# Fitting a nanobody to a cadherin domain of human Protocadherin Fat 4

How does a protein grip a surface made largely of beta strands? This site on a cadherin domain of human Protocadherin Fat 4 mixes nonpolar side chains with polar groups that water already satisfies. A binder has to cover the former while replacing any hydrogen bonds it takes from the latter.

Target sequence: GSSHYQAGVPEDAVVGSSVLQVAAADADEGTNADIRYRLQDEGTPFQMDPETGLITVREPLDFEARRQYSLTVQAMDRGVPSLTGRAEALIQLLDVNDNDPVV

Starting nanobody (VHH): AVQLQASGGGFVQPGGSLRLSCAASGFTLSTYSVGWFRQAPGKEREFVSAIIANGGSTYYADSVKGRFTISRDNSKNTVYLQMNSLRAEDTATYYCAADDNPYVFYINEELYAYWGQGTQVTVSS

In silico complex, binder last:
């Protein structure tokens, strides 16, 4: 898998929208490796499925509050955190419209 | 078979306009996010513009913002890239790509599942 991901998601994406599928490189090596994923970041509007590595929208997005998130994903062999892979995901929020015209 | 076909390229003078088409066969493009990429000779392929399926939000690379407009015509299963105020640096092979996530698009070209053949755009006096 890639160690760096970049995606754009519009600020009006609904809660539950899939954003990005992350796959650790070590998961591709083992035949029966049981890899768990987690986001190291807290307080973001994203969540990660620990079994699949799928990042989804957890809370409504607001471009004016924050325009981008740099998330660190950790992939761990079950019960052995020292055998981890890491990836970075840059998620850029998109303004639904271009800047409103000045009245 | 799932196929995309990019078309509409050609020769144009600086300041001119072209409209590129990305037509899908074998699947319904209206539920896909579509991205346009371009590659000039000797350069890496770069992101140009995208439109998502859900809601129709659009995004443009800074180099084309205000000059290019991406749009979707579901009745023709086609996405368009209207290119206005063309410049010499817009000369490139243009590619369209699609992904089945209707909510998001990717700047990473390797994350798109489906690609069309390129169409050449040449902007020259």

All structures here, and all verdicts on whether binding rises, falls or holds, are computed rather than measured. Numbering is sequential along each chain, not by an antibody scheme. Each variant mutates the baseline, the best nanobody so far.

## Y59H

In CDR2, Y59 rests against target L94. Should Y59H be avoided?

Prediction: Not necessarily; it is about neutral. Histidine only grazes target Q92, so the L94 contact seems dispensable. The baseline stays.

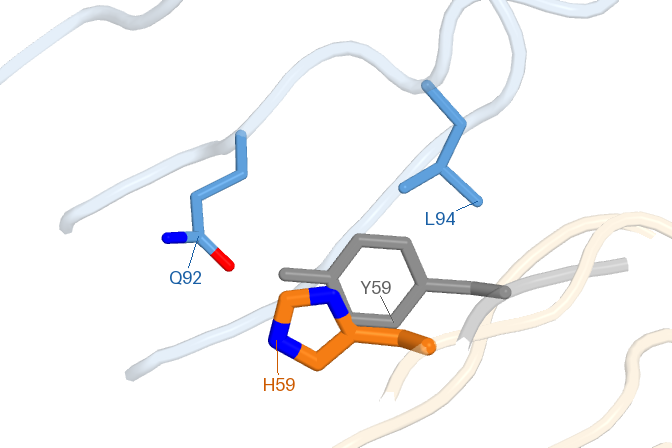
Y59H beside target Q92 and L94, with the old side chain gray, the new one orange and target residues blue. In every panel, a dashed line is a polar contact in that particular model; the text counts only contacts that most of the models share.

## V104M/N108Y

In CDR3, V104 packs against target V9 and V19, while N108 touches target Y5 and hydrogen-bonds to the backbone of H4 and Q6. Would V104M/N108Y count as affinity maturation?

Prediction: No, it erodes modelled affinity. No reliable pose emerges; either larger side chain could be responsible.

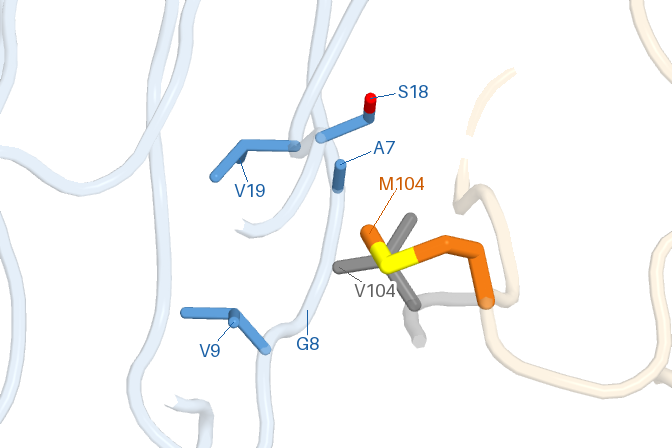
V104M with target A7, G8, V9, S18 and V19.

## L111S

The binder's L111, in CDR3, lies against target Y5. After L111S, does binding go down?

Prediction: Yes, it is expected to fall. The pose is uncertain, but small, polar serine probably cannot cover the aromatic ring as leucine does.

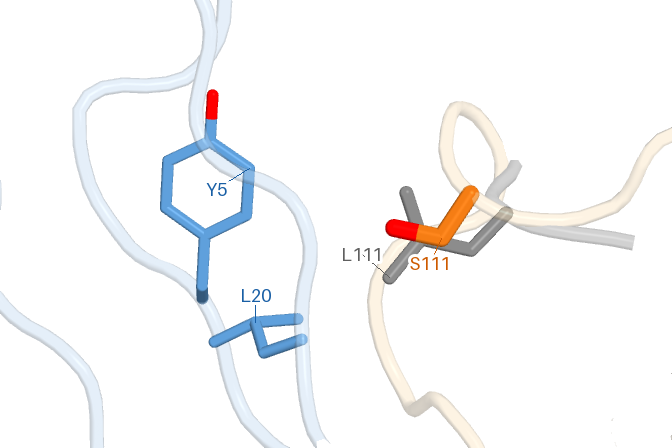
L111S with target Y5 and L20.

## Y59F

Return to Y59 and its contact with target L94. Should Y59F, which removes the hydroxyl, be avoided?

Prediction: Not necessarily; computed binding holds. Phenylalanine packs against target Q92 instead, suggesting that the hydroxyl matters little. The baseline keeps tyrosine.

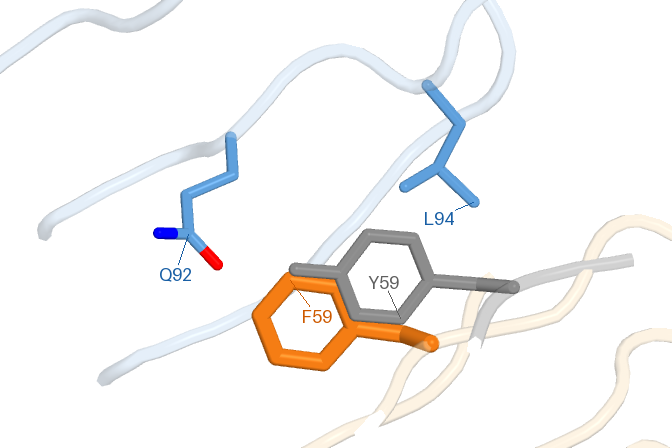
Y59F with target Q92 and L94.

## V104H

The binder's V104 meets the target valines V9 and V19. Would V104H mature affinity?

Prediction: No, predicted affinity declines. There is no dependable pose, but a larger, polar ring plausibly suits this nonpolar patch poorly.

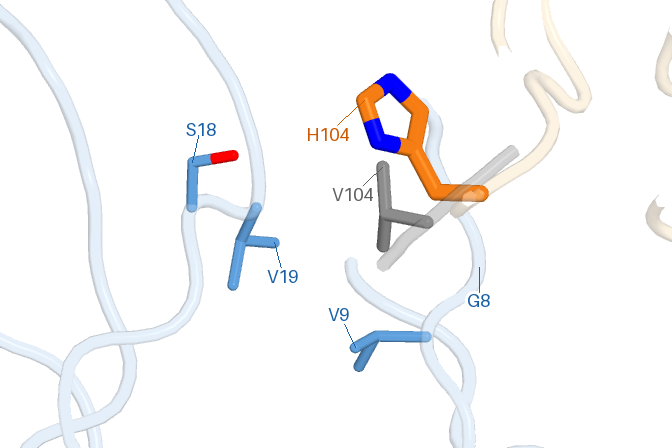
V104H with target G8, V9, S18 and V19.

## Y59F/V104F

Y59 touches target L94, and V104 touches target V9 and V19. Does binding fall after Y59F/V104F?

Prediction: Yes, modelled binding falls, and the pose is unresolved. Since Y59F alone is neutral, suspicion rests on V104F. Phenylalanine is nonpolar, so size is the likely problem.

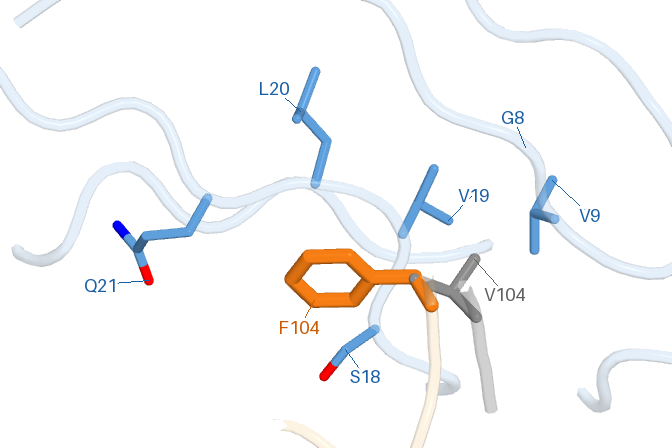
V104F with target G8, V9, S18, V19, L20 and Q21.

## I107R

In CDR3, I107 packs against target Q6, and their backbones share a hydrogen bond. Should I107R be avoided?

Prediction: No, it boosts predicted binding. Arginine keeps those contacts and adds a hydrogen bond to Q6, while binder E110 gains one to target S2. A long hydrogen-bond donor probably suits the neighbouring glutamine better than a hydrocarbon does. This variant becomes the baseline.

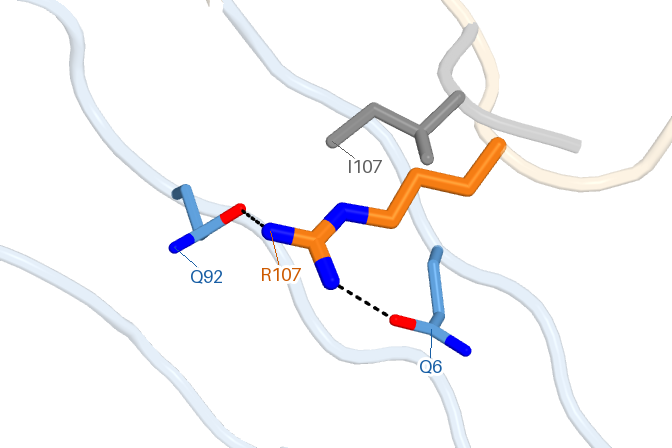
I107R with target Q6 and Q92.

## N101Y

In CDR3, N101 hydrogen-bonds to the backbone of target S18. Would N101Y be an affinity-maturing change?

Prediction: No, computed affinity erodes sharply. No trustworthy pose results. Tyrosine is probably too long to place a polar group where asparagine does.

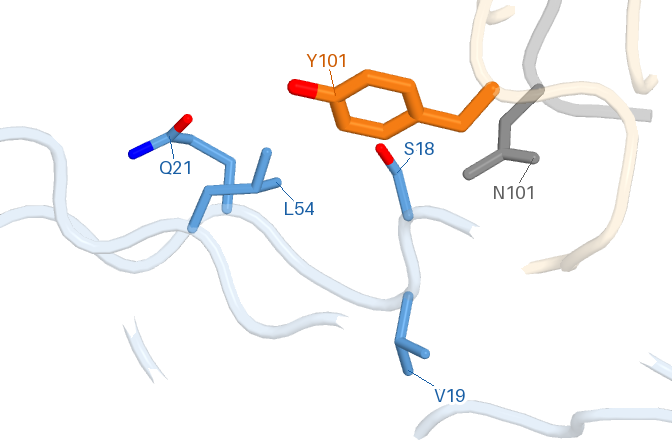
N101Y with target S18, V19, Q21 and L54.

## S57I/L111F

In CDR2, S57 only brushes target P10, L94 and N99, while binder L111 covers target Y5. Does S57I/L111F lower binding?

Prediction: Yes, the expected drop is large. Both side chains grow, but without a reliable pose or separate variants, we cannot assign the loss.

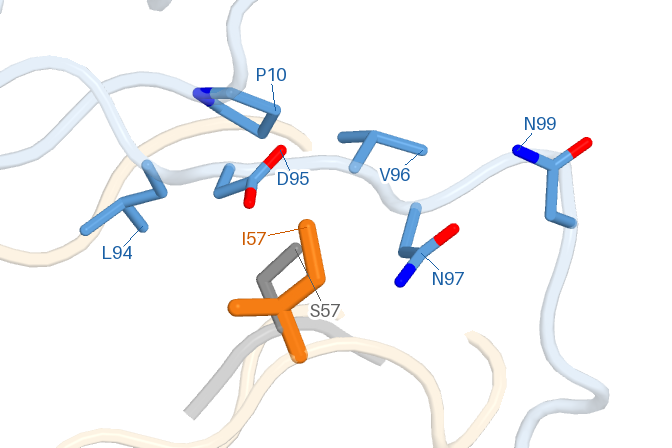
S57I with target P10, L94, D95, V96, N97 and N99.

## F105G

In CDR3, F105 packs against target G8 and L94 and pairs with the G8 backbone. Should F105G be avoided?

Prediction: Yes, modelled binding drops steeply, leaving no convincing pose. Glycine can still form backbone hydrogen bonds, so the likely costs are lost ring packing and a floppier loop.

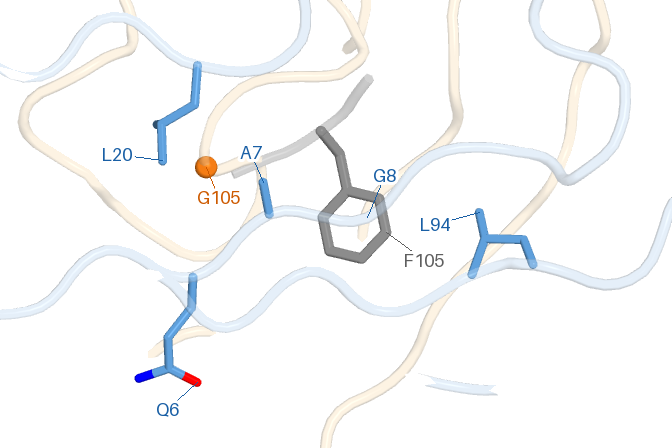
F105G laid onto the earlier design's pose, with target Q6, A7, G8, L20 and L94.

## I52T/R107Y

In CDR2, I52 rests on target P10. R107 packs against target Q6 and hydrogen-bonds to it through backbone and side chain. Would I52T/R107Y mature affinity?

Prediction: No, it erodes predicted affinity. Tyrosine keeps the backbone bond, packs against target Q6, A7 and Q92, and hydrogen-bonds to Q92, but threonine makes no lasting contact. Losing the proline packing, the arginine or both apparently outweighs the new contacts.

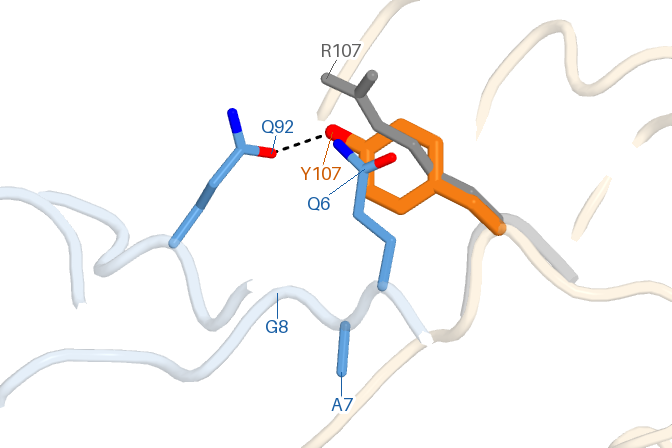
R107Y with target Q6, A7, G8 and Q92.

## I52Y/R107N

Again we start from I52 on target P10 and R107 on target Q6. After I52Y/R107N, does binding go down?

Prediction: Yes, computed binding falls a long way, with no settled pose. Tyrosine may crowd the proline, or asparagine may lack the reach of arginine.

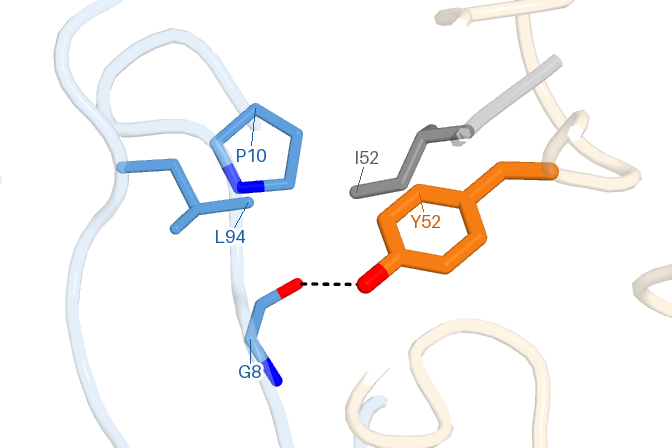
I52Y with target G8, P10 and L94.

## S33T/Y103Q

S33, in CDR1, has no persistent target contact; Y103, in CDR3, leans on target S17. Should S33T/Y103Q be avoided?

Prediction: No, the pair improves modelled binding and enters the baseline. Glutamine hydrogen-bonds to S17, while threonine still makes no steady contact. The new bond is tempting to credit, but threonine could act indirectly, and this variant cannot separate them.

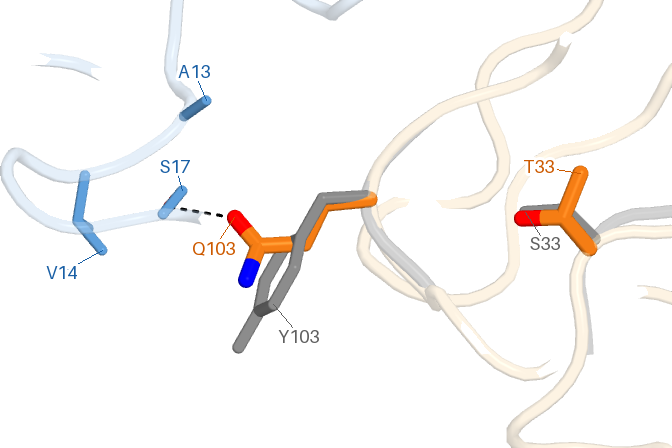
S33T/Y103Q with target A13, V14 and S17.

## N101H/F105L

N101 bonds to the target's S18 backbone, while F105 pairs with target G8 and covers G8 and L94. Would N101H/F105L count as affinity maturation?

Prediction: No, expected affinity is far lower, and the pose is uncertain. Histidine is still polar and leucine still nonpolar, so shape probably matters at one or both positions.

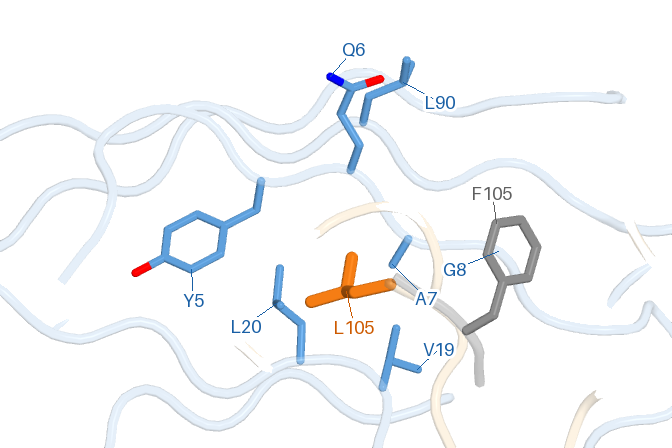
F105L laid onto the earlier design's pose, with target Y5, Q6, A7, G8, V19, L20 and L90.

## F105Q/R107L

F105 lies against target G8 and L94, and R107 against target Q6; both make backbone hydrogen bonds to this strand. Does F105Q/R107L weaken binding?

Prediction: Yes, predicted binding weakens greatly, and no reliable pose remains. Losing the ring would fit the F105G result, though losing arginine may contribute.

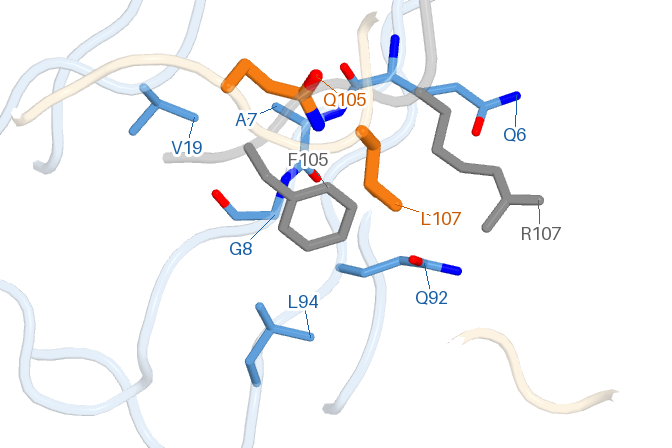
F105Q/R107L with target Q6, A7, G8, V19, Q92 and L94.

## N101R

The short amide of N101 reaches the target backbone at S18. Should N101R be avoided?

Prediction: Yes, computed binding drops heavily. Arginine merely skims target S18 and Q21, and binder Y59 loses its packing on target L94, although R107 regains a side-chain bond to target Q6 that this baseline lacks. A long donor seems unable to replace a short one here.

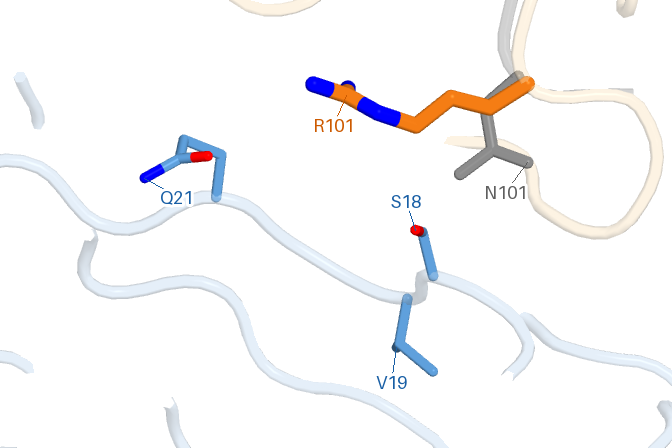
N101R with target S18, V19 and Q21.

## S57Y

In the current baseline, S57 makes only glancing contact with target P10, L94 and V96. Would S57Y mature affinity?

Prediction: Yes, modelled affinity rises. Tyrosine packs against target P10, D12 and V96 and hydrogen-bonds to D12. Its ring plausibly covers nonpolar surface that serine hardly reaches, while its hydroxyl suits the aspartate. S57Y joins the baseline.

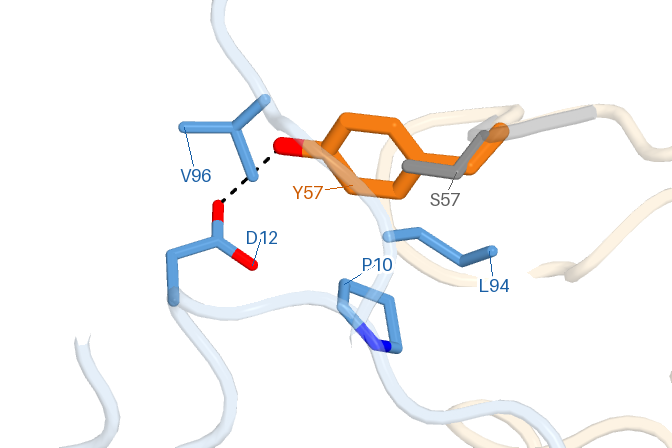
S57Y with target P10, D12, L94 and V96.

## Q103Y

Q103 hydrogen-bonds to target S17. After the reversion Q103Y, does binding go down?

Prediction: No, it is expected to stay about level. Tyrosine packs against S17 again, so either contact seems adequate. This hints that S33T contributed to the earlier gain, though the contacts do not explain how, and the background now includes Y57. The baseline keeps Q103.

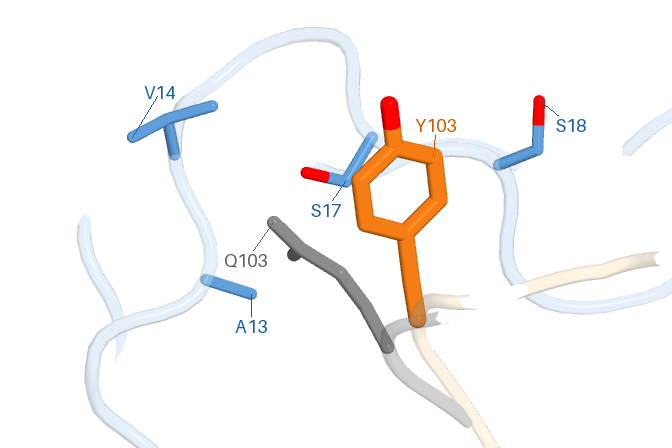
Q103Y with target A13, V14, S17 and S18.

## What does this target want from a binder?

The best design carries S33T/S57Y/Y103Q/I107R. It is predicted to bind far better than the start, with a confidently modelled interface.

Final sequence: AVQLQASGGGFVQPGGSLRLSCAASGFTLSTYTVGWFRQAPGKEREFVSAIIANGGYTYYADSVKGRFTISRDNSKNTVYLQMNSLRAEDTATYYCAADDNPQVFYRNEELYAYWGQGTQVTVSS

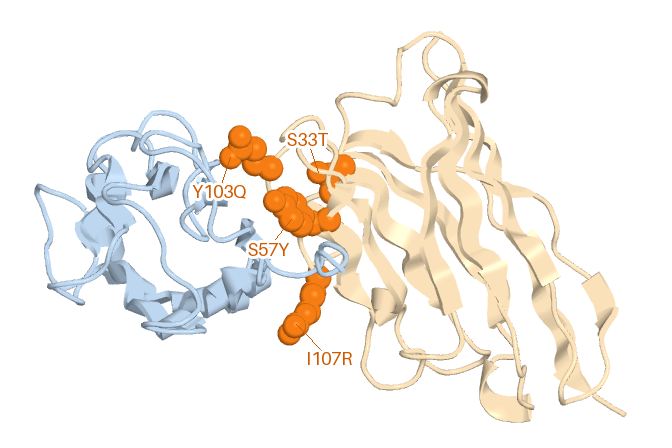
The whole final complex, with the target pale blue, the binder pale orange and side chains that differ from the start as orange spheres.

The predictions favor a CDR3 that runs along a target strand, with binder F105, R107 and N108 bonding to the backbone of target G8, Q6 and H4. Binder Y106, never varied, packs against target A7 and L20 and bonds to the V19 backbone. Within this loop, they favor a short amide at 101, compact valine at 104, an aromatic ring at 105 and leucine at 111. Arginine is preferred at 107, where its side chain bonds to target Q6 or, in the final model, Q92.

In CDR2, they favor isoleucine at 52 and tyrosine at 57, both against target P10, although 52 is only varied alongside 107. Binder positions 59 and 103 tolerate the alternatives tried.

They argue against enlarging 101 or 104, stripping the ring from 105 or shrinking 111 to serine. Added bulk looks most useful where contact is slight and the new side chain matches the nearby chemistry, as with tyrosine at 57.